User: The target is a YbaK/aminoacyl-tRNA synthetase-associated domain-containing protein from unclassified Verrucomicrobiota.

Target sequence: MTCLERIEQYLKQQGVRYEVLHHARAFTAQRVAQAEHIPGKMQVKVVILRSGDQFCMAVLPAVAHVDVAAFSKVVGKPCKLATETEFKDLFPDSEIGAMPPLGSFYMLPIYADDLLEEDDQIAMQAGTHTESVRIAWDDYLRLERPTLAQISHRAYA

Starting minibinder: SGPLTDPVERELRMEQLDLIDRMGQIQRNGGDQGEYQRLFARVEQLAREFAAHARRNNRPVAVDILRRMFERQAPENPGLLELIRKYLQ

Here is the predicted structure of the unmutated complex.
Amino acid sequence: MTCLERIEQYLKQQGVRYEVLHHARAFTAQRVAQAEHIPGKMQVKVVILRSGDQFCMAVLPAVAHVDVAAFSKVVGKPCKLATETEFKDLFPDSEIGAMPPLGSFYMLPIYADDLLEEDDQIAMQAGTHTESVRIAWDDYLRLERPTLAQISHRAYA
Amino acid sequence: SGPLTDPVERELRMEQLDLIDRMGQIQRNGGDQGEYQRLFARVEQLAREFAAHARRNNRPVAVDILRRMFERQAPENPGLLELIRKYLQ
């Protein structure tokens, strides 16, 4: 079962409306958003962090960058970015960098950036660098129940 | 300036989101309007509790978040616009 097939089965079982987006191969979340012709703020990216042997999923807009210090404060312990070698075996159904923000699939806690609250819908990568899924933000919240916090750098003056 | 989300606000907001989802299912499927009105009444109670909690703790950002959630859900559930006017300005 591909990652996309697993996502579709999950969303159908939960009665969630969704759209599959097929796009040109792109290797960053911002380039994925461009290839889909959607705003970068609506495209989600997944960053894996760790505290000791525990891994966490940070979910944030493609246009934003994870603030590791803010993330650590939210988690309540020191965290650092996980390397690809450290986390690759957690996501056997996904190409590296194309992991969906679905902690329930991988038994990972999710910390989602609260800038995502500005979106009606989000687009998530679906296991490959050519496929994404768009769903309502409120459906994502209801299904995955992430911890919402400020986990990205804010460029405010 | 504390965290953008606190546990009480999260619990109240997530409960409202579940109830509003059930309300939307009733509207789409032509279901029992008595059940719809009971769900709406519970959402109103929770919105009132949420707003009171957020204001007591000087958290206008929390009120903005719930208001935007209600705005997104209002096309299927127009009565939510009245709850915005009552509690979430």
């Amino acid at each position: 079962m591909t990652c996309l097939e697993r996502i579709e089965q999950y969303l159908k079982q939960q009665g969630v409306r969704y759209e599959v987006l097929h796009h040109a191969r792109a290797f960053t979340a911002q380039r994925v958003a461009q290839a889909e012709h959607i705003p970068g703020k609506m495209q989600v990216k997944v960053v894996i962090l760790r505290s000791g042997d525990q891994f966490c999923m940070a979910v944030l807009p493609a246009v934003a960058h994870v603030d590791v210090a803010a993330f650590s404060k939210v988690v309540g312990k020191p965290c650092k970015l996980a390397t690809e070698t450290e986390f690759k075996d957690l996501f056997p159904d996904s190409e590296i960098g194309a992991m969906p923000p679905l902690g329930s699939f991988y038994m990972l806690p999710i910390y989602a950036d609260d800038l995502l609250e500005e979106d009606d819908q989000i687009a998530m990568q679906a296991g490959t660098h050519t496929e994404s899924v768009r769903i309502a933000w409120d459906d994502y919240l209801r299904l995955e129940r992430p911890t919402l916090a400020q986990i990205s750098h804010r460029a405010y003056a | 300036s504390g965290p953008l989300t606190d546990p009480v606000e999260r619990e109240l907001r997530m409960e409202q989101l579940d109830l509003i989802d059930r309300m939307g299912q009733i509207q789409r499927n032509g279901g029992d309007q008595g059940e719809y009105q009971r769900l709406f009444a519970r959402v109103e109670q929770l919105a009132r509790e949420f707003a009171a909690h957020a204001r007591r703790n000087n958290r206008p950002v929390a009120v903005d978040i719930l208001r935007r959630m209600f705005e997104r859900q209002a096309p299927e559930n127009p009565g939510l616009l009245e709850l915005i006017r009552k509690y979430l300005q």

Advisor: All the structures and binding effects that follow are computed, not measured.

User: What does R10H+D21L+R72K do?

Advisor: Predicted affinity decreases sharply. In the starting binder, Arg10 hydrogen-bonds to the target backbone at Arg145 and Pro146, while Asp21 and Arg72 form salt bridges with the target's Arg142 and Asp138. Leucine cannot pair charges, and histidine and lysine have less reach than arginine. The mutant has no reliable placement, so its new contacts are unknown.

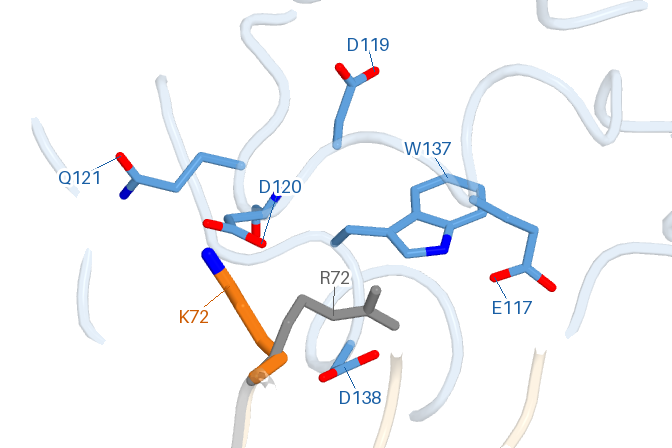
R72K is overlaid on the parent pose near target Asp120 and Asp138, with the old side chain gray, the new one orange and target residues blue. Here and below, any dashes link polar atoms that lie close in one sampled model; the discussion ignores those that don't recur across predictions.

User: And M14W+D18Q+Q73Y?

Advisor: This is expected to be a much weaker binder. On the binder's first helix, Met14 rests against target Leu141 and Arg145, and Asp18 pairs with that arginine. On the third, Gln73 hydrogen-bonds to target Asp138. Losing the charge or adding bulky rings could explain why no clear binding mode emerges.

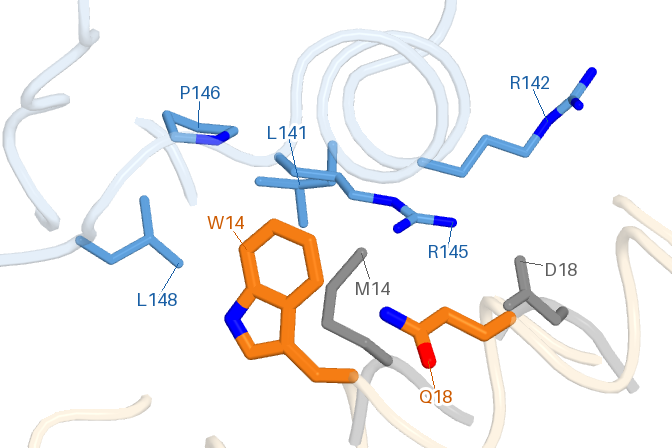
M14W and D18Q are shown by target Leu141, Arg142 and Arg145.

User: How does R13Y+D21R+V43L fare?

Advisor: It is predicted to be strongly deleterious. Tyrosine cannot keep binder Arg13's salt bridge to target Glu117, and D21R puts a positive charge where the parent sequence faces target Arg142, which may cause repulsion. Binder Val43, on the second helix, has no consistent contact to lose.

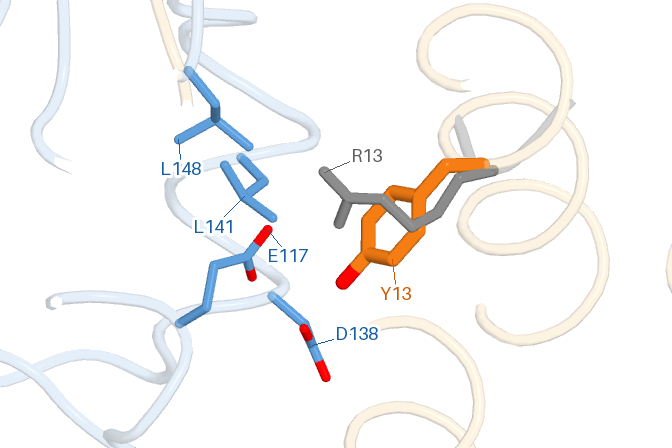
R13Y is overlaid on the parent pose near target Glu117 and Leu148.

User: What about M14Y+L17Q+E76G?

Advisor: It is far less likely to bind, by the model. Binder Leu17 lies against target Asp138 and Leu141, and glutamine makes that contact polar. Binder Glu76 has no stable contact, though glycine could loosen its helix. Without a dependable complex, neither effect can be separated from that of the tyrosine.

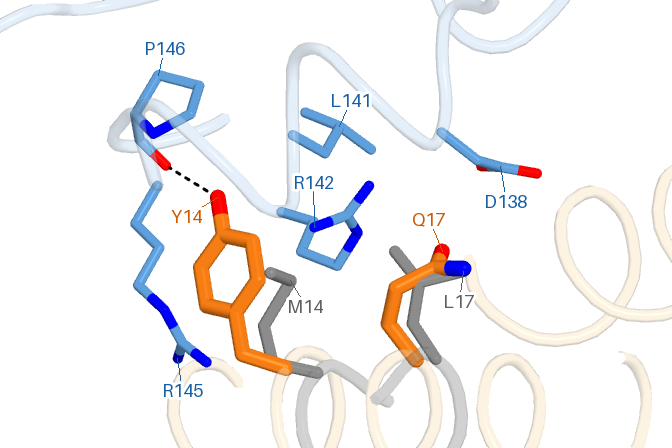
M14Y and L17Q are shown near target Asp138, Leu141 and Arg145.

User: What happens with L4I+M69L+E76D?

Advisor: The combination is computed to be highly unfavorable. Leu4, in the binder's opening loop, leans on target Asp114, while binder Met69 only grazes target Asp138. All the mutations are conservative, and the parent's contacts do not explain so large a drop.

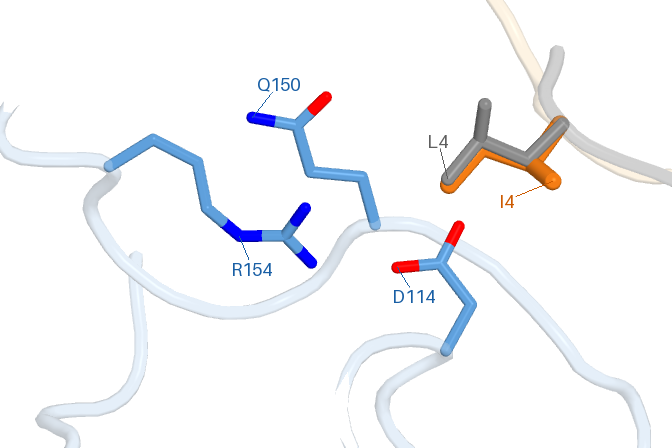
L4I is overlaid on the parent pose beside target Asp114 and Gln150.

User: And M14L+D18F+R72W?

Advisor: Predicted affinity falls steeply. Besides shortening binder Met14, this replaces the binder's charged partners for target Arg145 and Asp138 with aromatic rings. Leaving those target charges unpaired may be why the model finds no convincing fit.

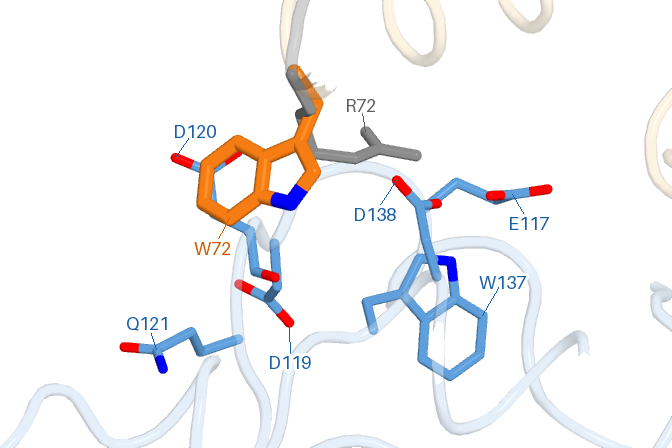
R72W is overlaid on the parent pose near target Asp120, Trp137 and Asp138.

User: What does R72D+Q73A do?

Advisor: A much weaker binder is expected. Binder Arg72 and Gln73 both engage target Asp138, and Arg72 also touches target Asp120. Aspartate would probably be repelled by this acidic patch, and alanine's side chain cannot hydrogen-bond.

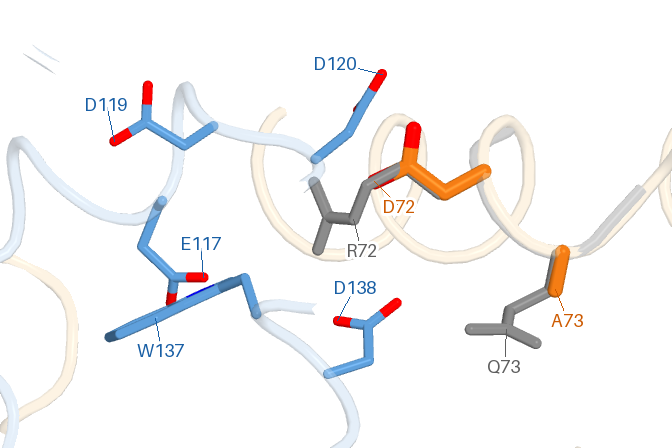
R72D and Q73A are overlaid on the parent pose by target Asp120 and Asp138.

User: How about L4S+R10H+D21E?

Advisor: Predicted affinity increases greatly, and this mutant becomes the parent sequence. Binder Ser4 leaves target Asp114 to hydrogen-bond with Glu117 and touch Leu148. Binder His10 loses the arginine's backbone hydrogen bonds and just brushes target Pro146. Binder Glu21 still lies against target Arg142, but without the salt bridge and near the like-charged Asp139.

Elsewhere, binder Pro3, Thr5 and Glu76 gain contacts with target Asp114, Ala149 and Arg17, respectively. A better-seated loop may outweigh the losses, though no single mutation can be credited.

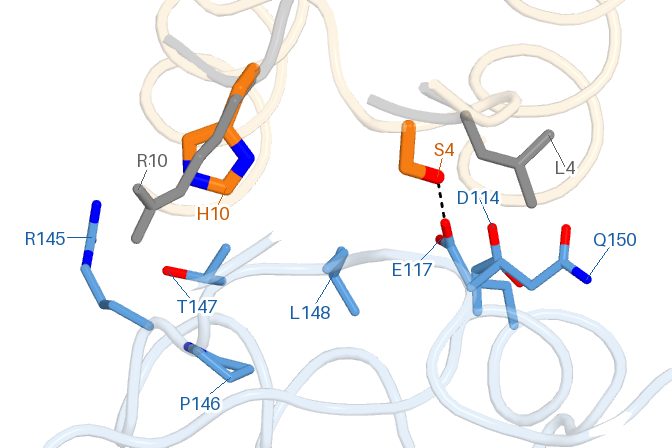
L4S and R10H are shown near target Asp114, Glu117, Pro146 and Leu148.

User: What does R13F+M14F+E21D do to that parent?

Advisor: It is predicted to be severely deleterious. Phe13 cannot maintain the salt bridge to target Glu117, and Phe14 puts a rigid ring where methionine only skims target Leu141 and Arg145. Asp21 keeps its charge, so the rings are the likelier cause, but no credible complex confirms it.

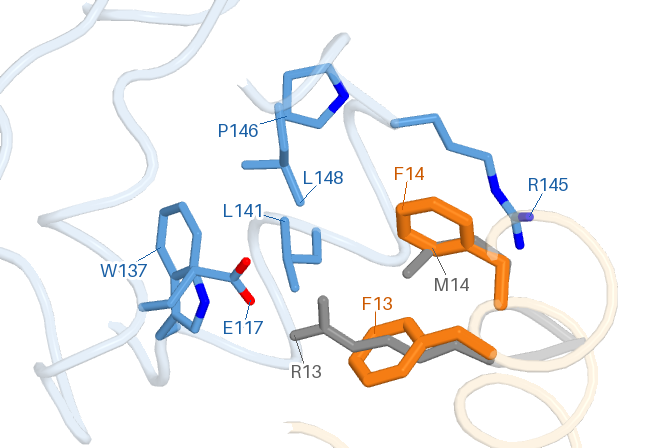
R13F and M14F are overlaid on the parent pose near target Glu117, Leu141 and Arg145.

User: And R13I+D18A+E21D?

Advisor: By the model, binding becomes much less likely. Isoleucine and alanine remove the binder's salt bridges to target Glu117 and Arg145, and shortening Glu21 beside target Arg142 offers no obvious compensation.

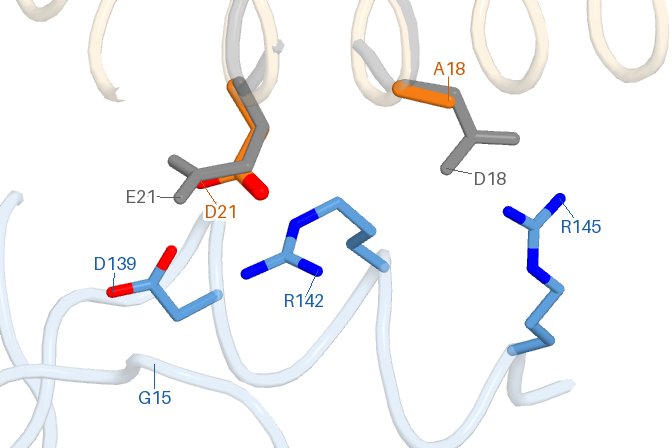
E21D and D18A are overlaid on the parent pose by target Asp139, Arg142 and Arg145.

User: What about E21N+R72H+Q73F?

Advisor: This is computed to be very unfavorable. Asparagine removes the negative charge beside target Arg142. Histidine is short and mostly neutral, and phenylalanine has no polar group, so the binder probably loses its grip on target Asp138 too.

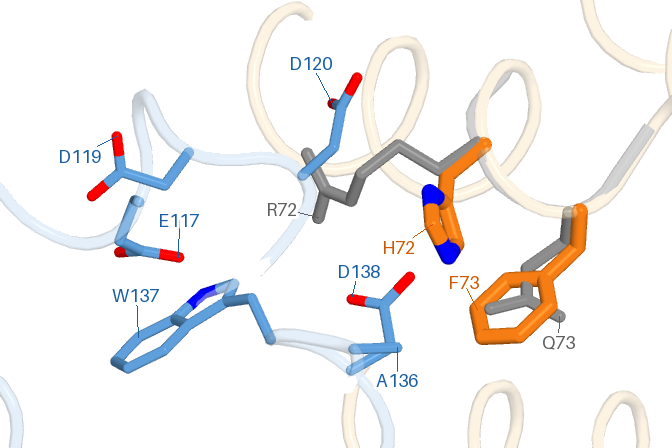
R72H and Q73F are overlaid on the parent pose near target Asp120 and Asp138.

User: How does S4L+M14Y fare?

Advisor: It is expected to be a stronger binder and is carried forward. Unlike the loosely touching methionine, binder Tyr14 sits against target Leu141, Arg145 and Pro146 and hydrogen-bonds to the Pro146 backbone. The binder shifts, with Leu4 trading serine's contacts for target Lys73 and Val74, and Arg13 leaving target Glu117 for Leu148.

The tyrosine's mix of ring and hydroxyl plausibly helps, although it is not tested alone. M14Y also appears in the much weaker mutant with L17Q+E76G, so context seems to matter.

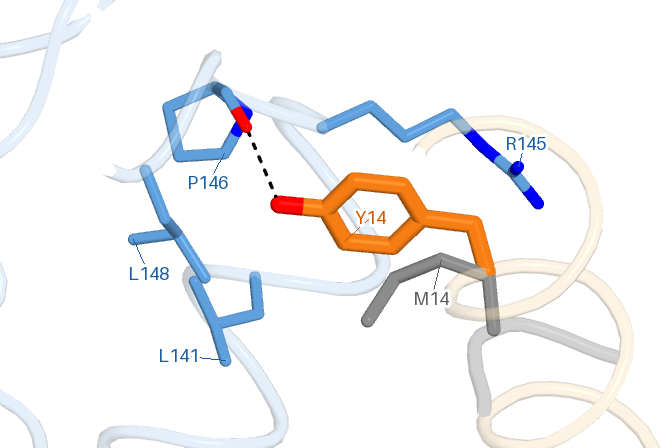
M14Y is shown with target Leu141, Arg145, Pro146 and Leu148.

User: What happens with L4Q+Y14A?

Advisor: There is a large decrease in predicted affinity. Alanine removes both the ring lying on target Leu141 and Arg145 and the hydrogen bond to Pro146. Glutamine may also suit target Val74 less well than leucine does.

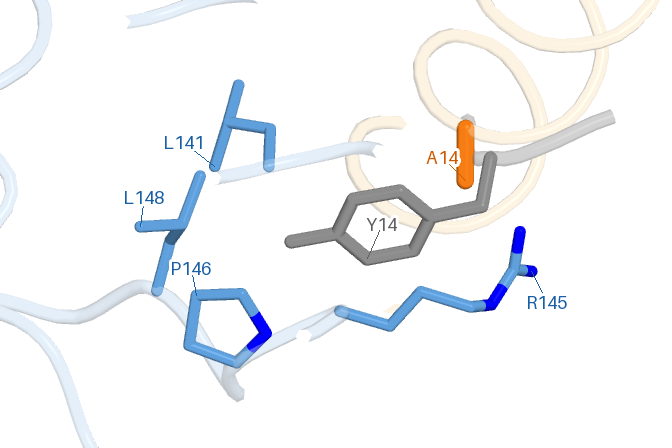
Y14A is shown near target Leu141, Arg145 and Pro146.

User: And R13M+E21D+E71R?

Advisor: This mutant is predicted to be beneficial and becomes the parent sequence. Binder Met13 touches target Leu148 more lightly than arginine does. Binder Asp21 keeps the salt bridge to target Arg142 that Glu21 makes in the shifted pose, and position 71 has no lasting contact before or after.

These contacts explain little, so the gain may come from the binder's loop. Its Thr5 leaves target Val74 and Thr147, but Pro3 reaches Thr147, and Leu4 meets Asp114 and forms a backbone-to-backbone hydrogen bond with Leu148.

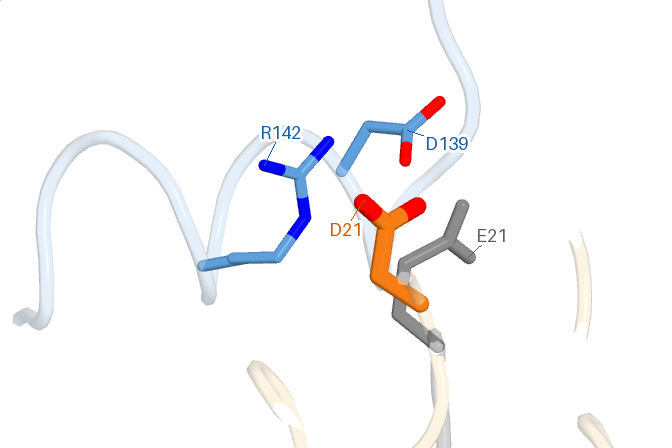
E21D is shown beside target Asp139 and Arg142.

User: What does Y14F+R72E+Q73M do?

Advisor: Predicted affinity decreases drastically. Phenylalanine lacks the hydroxyl for bonding to target Pro146, glutamate brings a like charge to target Asp138, and methionine gives up the hydrogen bond there. Any of these could account for the loss of a well-defined complex.

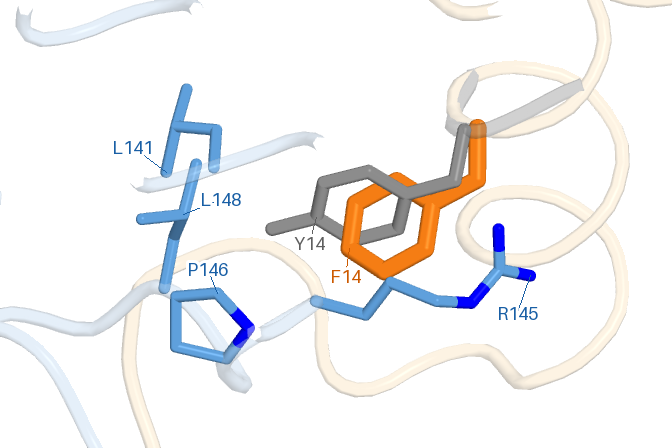
Y14F is overlaid on the parent pose by target Leu141, Arg145 and Pro146.

User: Which design is best overall?

Advisor: It is the mutant from R13M+E21D+E71R, which differs from the start by R10H+R13M+M14Y+E71R. Its interface is confidently modelled, and it is expected to bind far more strongly than the starting design.

Final sequence: SGPLTDPVEHELMYEQLDLIDRMGQIQRNGGDQGEYQRLFARVEQLAREFAAHARRNNRPVAVDILRRMFRRQAPENPGLLELIRKYLQ

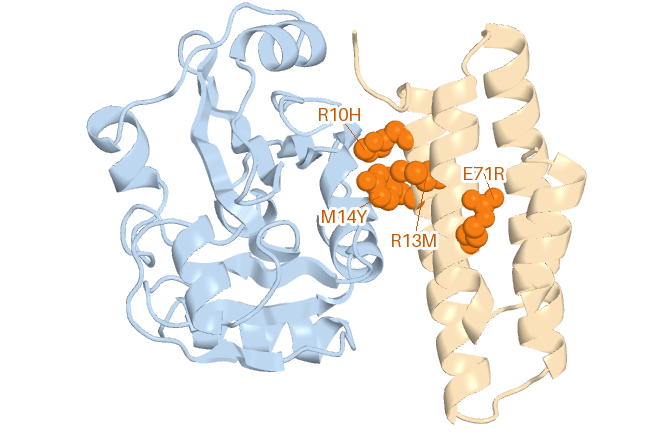
The final complex has the target in pale blue, the binder in pale orange and side chains that differ from the start as orange spheres.

User: What does this target want from a binder?

Advisor: The predictions favor nonpolar packing flanked by matched charges along the target helix that carries Asp138, Leu141 and Arg142. Binder Leu17 lies against those residues, and Tyr14 covers target Leu141 and Arg145 while hydrogen-bonding to the Pro146 backbone.

Acidic binder residues suit the target's arginines, with Glu11 and Asp18 at Arg145, and Asp21 or Glu21 at Arg142. The target's acids call for positive or hydrogen-bonding partners, with binder Arg72 and Gln73 at Asp138 and Arg68 at Glu117. In the binder's loop, Pro3 and Leu4 settle against the target strand from Thr147 to Ala149, though serine also works at position 4 in an earlier pose. Arginine is dispensable at binder positions 10 and 13.

The predictions disfavor removing or reversing the charges at binder positions 18, 21 and 72, replacing Gln73, making Leu17 polar or trimming Tyr14. Each of those changes comes with other mutations, so the pattern is firmer than the verdict on any one residue.